Interviewer: What is the starting design, and what is it set against?

Designer: It is a nanobody modelled on an acyl-CoA transferase from a Gammaproteobacteria bacterium. Every structure and binding outcome here is a prediction, with no measured affinity behind it.

Interviewer: The target sequence is: MKNMFSTSCCTTPEEIRALLERAEDAVPQPRREREKPSVALVLHGPEIDIFAIGNYAKYKDIVDLAAKLDAYGIIDVKMCLSTMRRRGLDDDDVPPFVELVPYGPDEIERLKREGYIYL

The starting binder is: QVQLVESGGGLVQAGDSLRLSCAASGRTFSRYYMGWFRQALGKEREFVAVISGDGGSTYYTDSVKGRFTISRDNAKNTVYLQMNSLKPEDTAVYYCARKRPHRRNSVYGPENYFYWGQGTQVTVSS

Structure prediction before any mutation:
């Protein structure tokens, strides 16, 4: 089953942690039939700061869990480049596992066309 | 802030060689794929060549294989395109571009590169 999650300007670090923990618990390992992750996390609001490298000490456990789930193919972490630029972040400020997309809302629409369902 | 500046373009005759350079600013140059794209008048920007951050992997579009060589000098934050045996069909504006590596993105598509230079003109007369 494909799932999609989009964050808003009000998503807290604890809400993101809870989402990641639910994704870890709900997805069987290994996923034999899937070529795509079960969950896409599209970050396009102020919560992108959680994944800024300069804030790593504060959010280490969240970022490390996201990196693990991405590496296992459970989740894709995607970040809106437009939001990054407005907030003064560039590529160097974001961990390598995070996929950059030009505009978060367009990526959400693309994912819907691929059959992802909004959680 | 990332800036890419191309140089080395010009007017040459068919069969000649040129070497393009792209000076990059910003942190951690060796982390990123660096690519060359070109755009002929009236055409879409097309992939030419790409090199991995450590220089260990290179890829070329078919029409330039054996003639063009991409290389990089990470100590100088510079990527190069050596263009040999130039043909009139190689006439285009050449752009340097930077891509963060990501296992789910193609290195061939210009839509996956978010930092671009302003371009340098290469004109090959017959």
């Amino acid at each position: 089953m494909k799932n999609m999650f989009s964050t808003s300007c009000c998503t807290t670090p604890e809400e993101i942690r809870a989402l990641l923990e639910r994704a870890e618990d709900a997805v069987p390992q290994p996923r034999r039939e899937r070529e795509k992750p079960s969950v896409a996390l599209v970050l396009h609001g102020p919560e992108i700061d959680i994944f800024a490298i300069g804030n790593y000490a504060k959010y280490k456990d969240i970022v490390d869990l996201a990196a693990k789930l991405d590496a296992y193919g459970i989740i894709d972490v995607k970040m809106c480049l437009s939001t990054m630029r407005r907030r003064g972040l560039d590529d160097d400020d974001v961990p390598p596992f995070v996929e950059l997309v030009p505009y978060g809302p367009d990526e959400i629409e693309r994912l819907k066309r691929e059959g992802y369902i909004y959680l | 802030q990332v800036q890419l500046v191309e140089s080395g373009g010009g007017l040459v005759q068919a069969g000649d060689s040129l070497r393009l350079s792209c000076a990059a600013s910003g942190r951690t140059f060796s982390r990123y794929y660096m690519g060359w794209f070109r755009q002929a008048l009236g055409k879409e920007r097309e992939f030419v060549a790409v090199i991995s951050g450590d220089g260990g992997s290179t890829y070329y579009t078919d029409s330039v294989k054996g003639r063009f060589t991409i290389s990089r000098d990470n100590a100088k934050n510079t990527v190069y395109l050596q263009m040999n045996s130039l043909k009139p069909e190689d006439t285009a504006v050449y752009y340097c571009a930077r891509k963060r590596p990501h296992r789910r993105n193609s290195v061939y598509g210009p839509e996956n590169y978010f930092y671009w230079g302003q371009g340098t003109q290469v004109t090959v007369s017959s």

How does it sit?

Designer: Numbering sequentially along each chain, CDR1's Thr28 and Tyr32 hydrogen-bond to the target's Asp92. In CDR3, Arg98 pairs with the target's Asp91, Arg103 and Arg104 meet an acidic patch around its Asp70, and Phe114 rests on its Leu81, Leu100 and Pro102.

Interviewer: In CDR3, Pro101 grazes the target's Pro96 and Ser106 has no steady contact. Might P101S/S106E make a weaker binder?

Designer: Not weaker; predicted stronger, in fact, so this becomes the working design. The pose shifts: Glu106 forms a salt bridge with the target's Lys36, Ser101 brushes its Glu99, and the binder's Arg100 pairs with that glutamate. Better charge matching may help, but neither change can be credited alone.

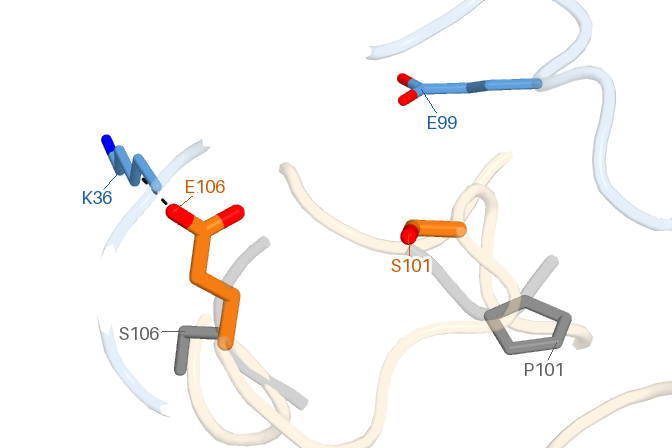
P101S/S106E near the target's Lys36 and Glu99, with old side chains gray, new ones orange and target residues blue. Dashes in these pictures mark polar contacts in a single prediction; the description keeps to bonds found in a majority of the models.

Interviewer: CDR1's Arg31 now lies against the target's Pro96, and Phe114 against its Leu81 and Pro102. With R31V/F114A, would binding get stronger?

Designer: No, it is predicted to weaken sharply, leaving no reliable pose. Both side chains shrink, probably giving up packing, though their shares can't be separated.

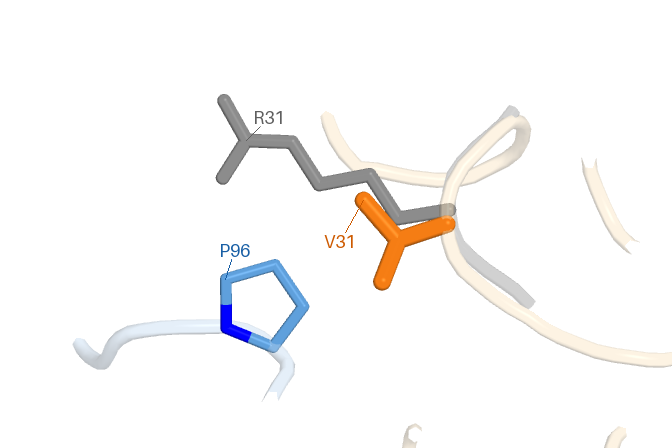
R31V beside the target's Pro96.

Interviewer: Arg103 pairs with the target's Asp70 and Asp76 and hydrogen-bonds to its backbone at Asp70 and Ile75. Is R103Y an upgrade or a downgrade?

Designer: A large predicted downgrade, with no convincing placement. Tyrosine lacks the positive charge and the spread of hydrogen-bond donors that this acidic patch seems to need.

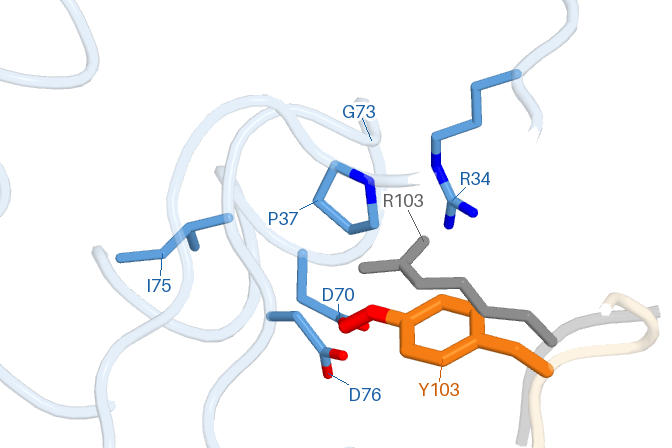
R103Y among the target's Asp70, Ile75 and Asp76.

Interviewer: CDR3's Tyr115 leans on the target's Asp91 and hydrogen-bonds to it. Would ordering Y115R give me a better binder?

Designer: No, an equivalent one by prediction, so tyrosine stays. Arg115 makes a salt bridge to the same aspartate, apparently trading one suitable contact for another.

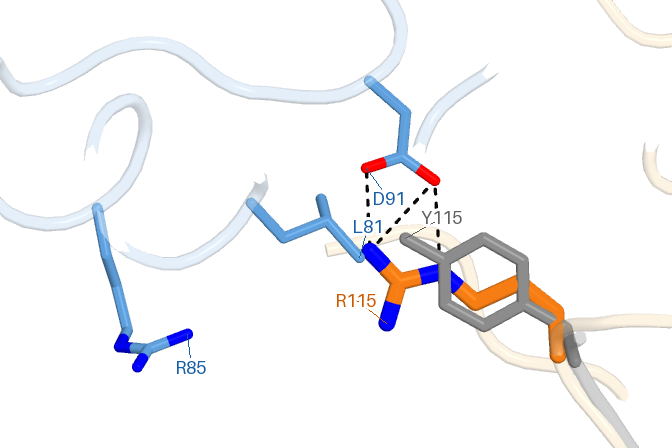
Y115R near the target's Leu81, Arg85 and Asp91.

Interviewer: CDR1's Gly26 only skims the target's Asp92. What's the effect of G26S?

Designer: Neutral, as modelled, and it isn't kept. Serine adds a hydrogen bond to that aspartate, perhaps worth little where water competes for it.

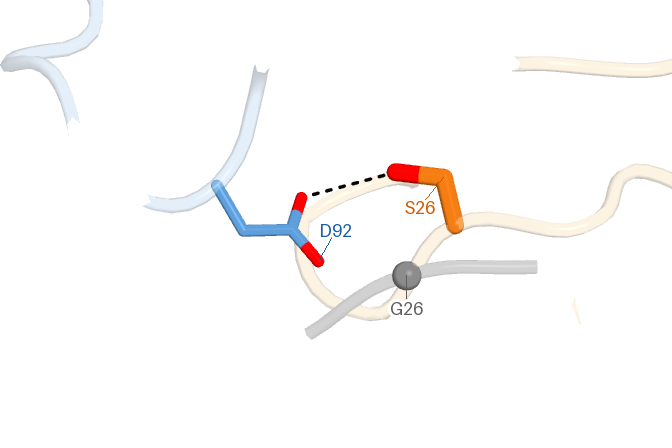
G26S beside the target's Asp92.

Interviewer: In CDR1, Arg27 holds the target's Asp92 by a salt bridge and hydrogen bonds, while Tyr32 now just brushes its Asp91 and Pro96. I wonder whether R27H/Y32I weakens binding.

Designer: Yes, a weaker binder is predicted. His27 hydrogen-bonds to the target's Asp91 instead, Ile32 finds no lasting partner, and the binder's Arg104 loses the target's Glu33. The disturbance seems to reach CDR3, and either change could be responsible.

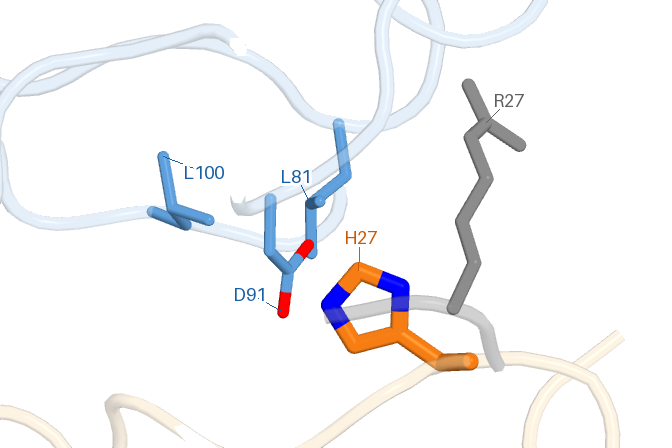
R27H near the target's Leu81, Asp91 and Leu100.

Interviewer: CDR3's Arg100 pairs with the target's Glu99 and Glu107, though it lies near the like-charged Arg110. If the binder carried R100P, would it bind more strongly?

Designer: No, predicted binding falls steeply and the pose becomes uncertain. Proline can't form those salt bridges and may also distort the loop.

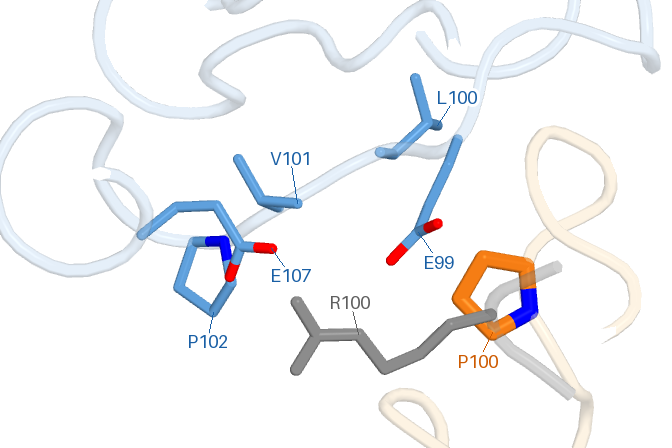
R100P near the target's Glu99 and Glu107.

Interviewer: And R100H, replacing that same glutamate-binding arginine: upgrade or downgrade?

Designer: A severe downgrade in the prediction, again without a dependable pose. Histidine is shorter and mostly uncharged, so lost reach and charge may be enough, without proline's backbone constraint.

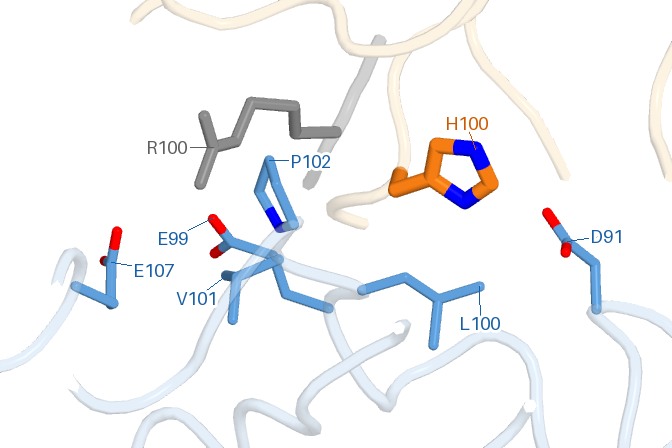
R100H near the target's Glu99, Pro102 and Glu107.

Interviewer: Arg31 rests on the target's Pro96, and Tyr115 on its Asp91. Would R31I/Y115R give me a better binder?

Designer: No, a far worse one is expected, with no trustworthy placement. Y115R alone was neutral, so suspicion falls on R31I, or on the combination. A branched, nonpolar side chain may be a poor substitute for flexible arginine near these aspartates.

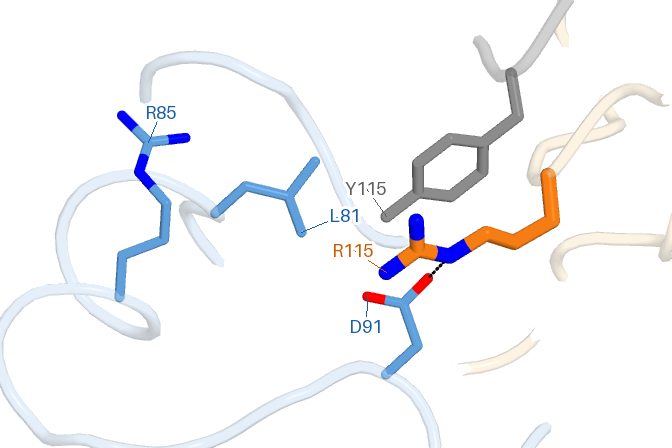
Y115R near the target's Arg85 and Asp91.

Interviewer: Back at Arg100, with its bridges to the target's Glu99 and Glu107, what's the effect of R100S?

Designer: Strongly negative, as computed; the binder finds no settled position. Serine, like proline and histidine, lacks the long, positive side chain these glutamates appear to require.

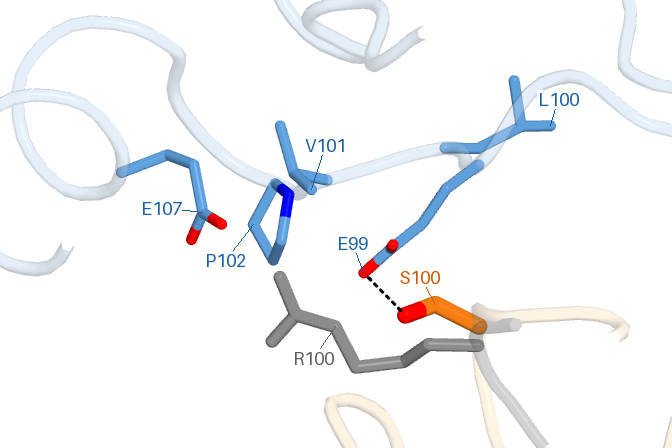
R100S near the target's Glu99 and Glu107.

Interviewer: Thr28 hydrogen-bonds to the target's Asp92. Could you tell me whether T28H makes a weaker binder?

Designer: Yes, weaker in the model. His28 lies on the target's Pro96 instead, and the binder's Arg98 loses its salt bridge with Asp91. Threonine's compact hydroxyl may keep CDR1 aligned with these aspartates.

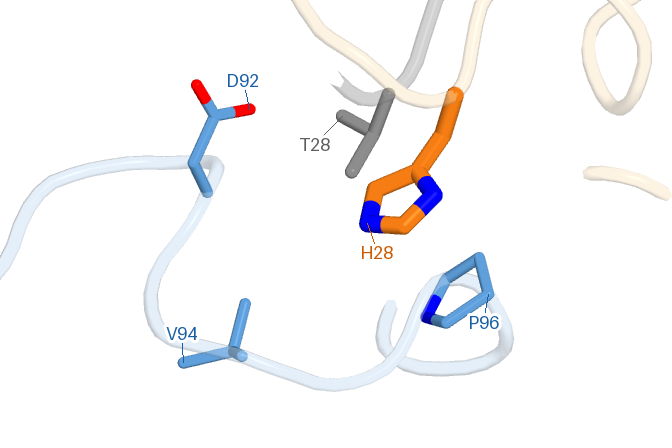
T28H near the target's Asp92, Val94 and Pro96.

Interviewer: CDR3's His102 hydrogen-bonds to the target's Asp70 and sits against its Phe97. With H102R, would binding strengthen?

Designer: No, it is expected to weaken drastically, and no clear pose emerges. Despite the nearby acid, this spot may need a compact ring more than another positive charge.

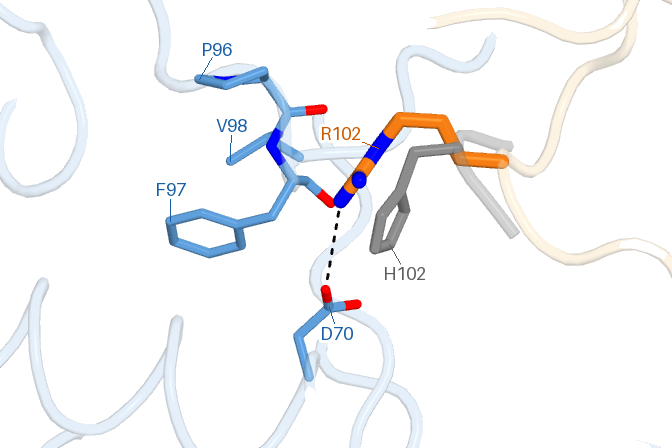
H102R near the target's Asp70 and Phe97.

Interviewer: Returning to Tyr115 and its hold on the target's Asp91, is Y115D an upgrade or a downgrade?

Designer: A predicted downgrade. Asp115 makes no steady contact, and the binder's Arg100 loses the target's Glu99. Since tyrosine and arginine both work here, a short acid probably fails to reach Asp91 and is repelled by it.

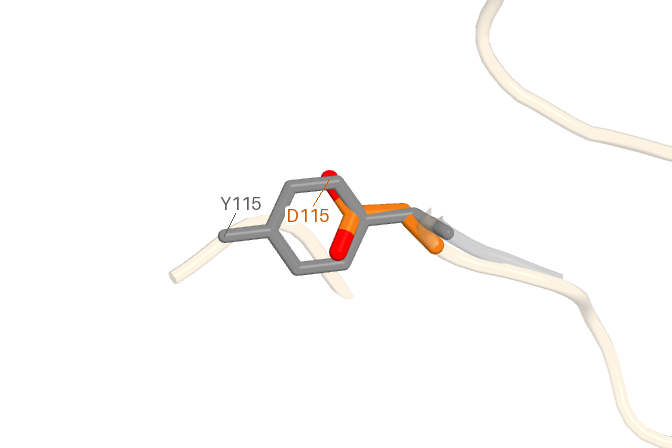
Y115D, with no target residue close enough to be drawn.

Interviewer: Phe114 covers the target's Leu81 and Pro102. Would ordering F114S get me a better binder?

Designer: No, a worse one by prediction. Ser114 loses touch with the target, and contacts rearrange in both loops. A small polar side chain presumably leaves this hydrophobic patch uncovered.

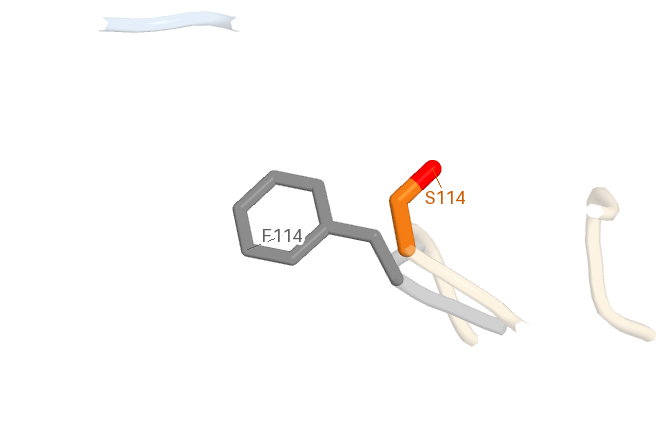
F114S, with no target residue near enough to appear.

Interviewer: For that same phenylalanine on the target's Leu81 and Pro102, what's the effect of F114L?

Designer: Positive, as predicted, and it joins the working design. Leu114 nestles against the target's Leu100 and Pro102, although the binder's Arg104 loses its bridge to Glu33. The patch seems to want a hydrophobic partner, with leucine fitting better than a flat ring.

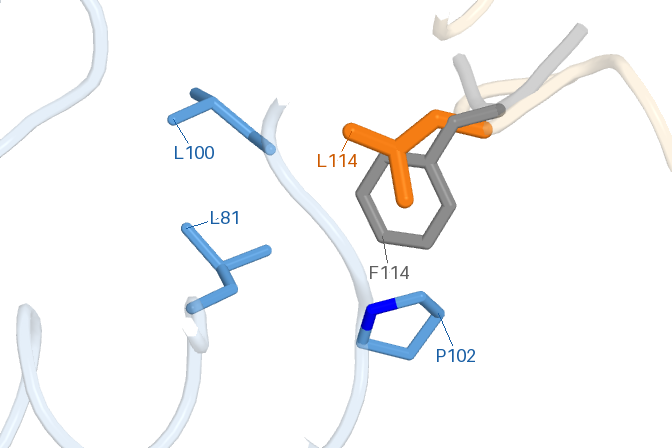
F114L against the target's Leu81, Leu100 and Pro102.

Interviewer: Arg27 still has its salt bridge to the target's Asp92. I was wondering whether R27Y makes a weaker binder.

Designer: Not weaker; the prediction is stronger, and it is carried forward. Tyr27 itself hardly meets that aspartate, but the binder's Arg31 takes over the salt bridge and Thr28 adds a backbone hydrogen bond. The benefit may come from CDR1 settling differently, since tyrosine's own contacts don't explain it.

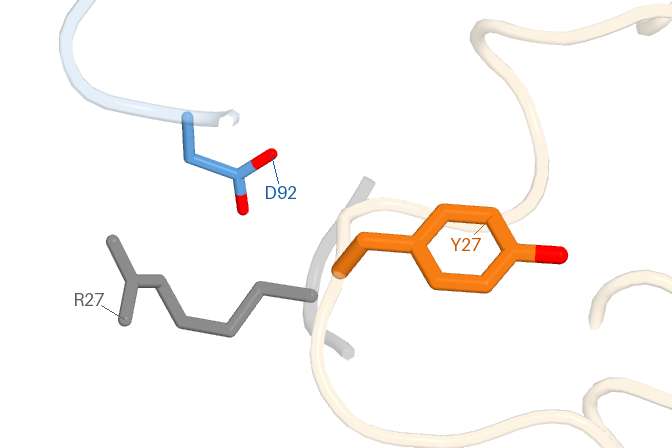
R27Y near the target's Asp92.

Interviewer: His102 remains against the target's Asp70 and Phe97. If the binder carried H102W, would binding get stronger?

Designer: No, predicted binding collapses, with no credible pose. Tryptophan keeps a ring but, like arginine, is larger than histidine, which suggests a tight space.

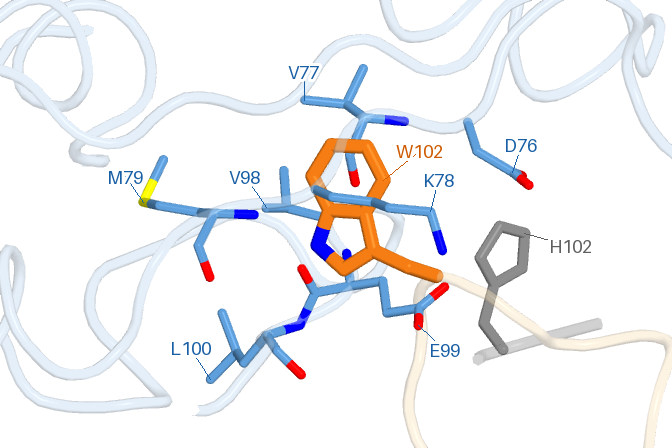
H102W near the target's Asp76, Val98 and Glu99.

Interviewer: Which design comes out best overall?

Designer: The one carrying R27Y/P101S/S106E/F114L, predicted to bind far better than the start, with a confidently modelled interface. Its sequence is: QVQLVESGGGLVQAGDSLRLSCAASGYTFSRYYMGWFRQALGKEREFVAVISGDGGSTYYTDSVKGRFTISRDNAKNTVYLQMNSLKPEDTAVYYCARKRSHRRNEVYGPENYLYWGQGTQVTVSS

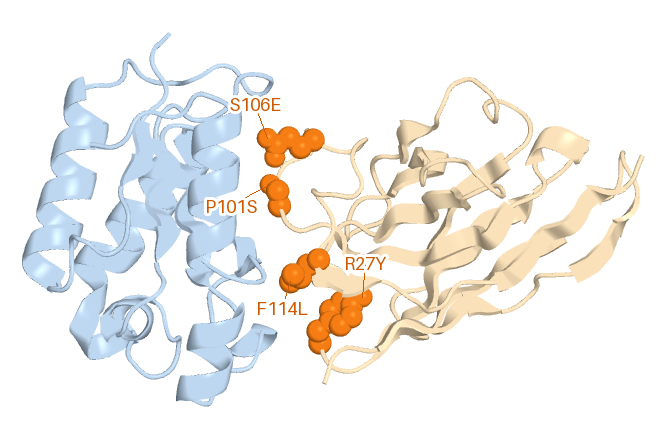
The final complex, target pale blue and binder pale orange, with side chains that differ from the start as orange spheres.

Interviewer: So what does this target want from a binder?

Designer: The predictions favor long, positive side chains facing its acids: the binder's Arg100 toward Glu107 and Glu99, and Arg103 toward Asp70 and Asp76. Between those arginines they favor histidine at 102, against the target's Asp70 and Phe97. Binder position 114 suits leucine on the target's Leu81, Leu100 and Pro102, and 115 suits tyrosine or arginine facing its Asp91.

In CDR1, they favor Tyr27, with Thr28 and Arg31 holding the target's Asp92, though Arg31 is never changed alone. Ser101 and Glu106 are supported only as a pair, and the bridge to the target's Lys36 doesn't feature in the final interface. The predictions argue against losing arginine at binder position 100 or 103, adding bulk at 28 or 102, placing a small polar residue at 114, or putting an acid at 115.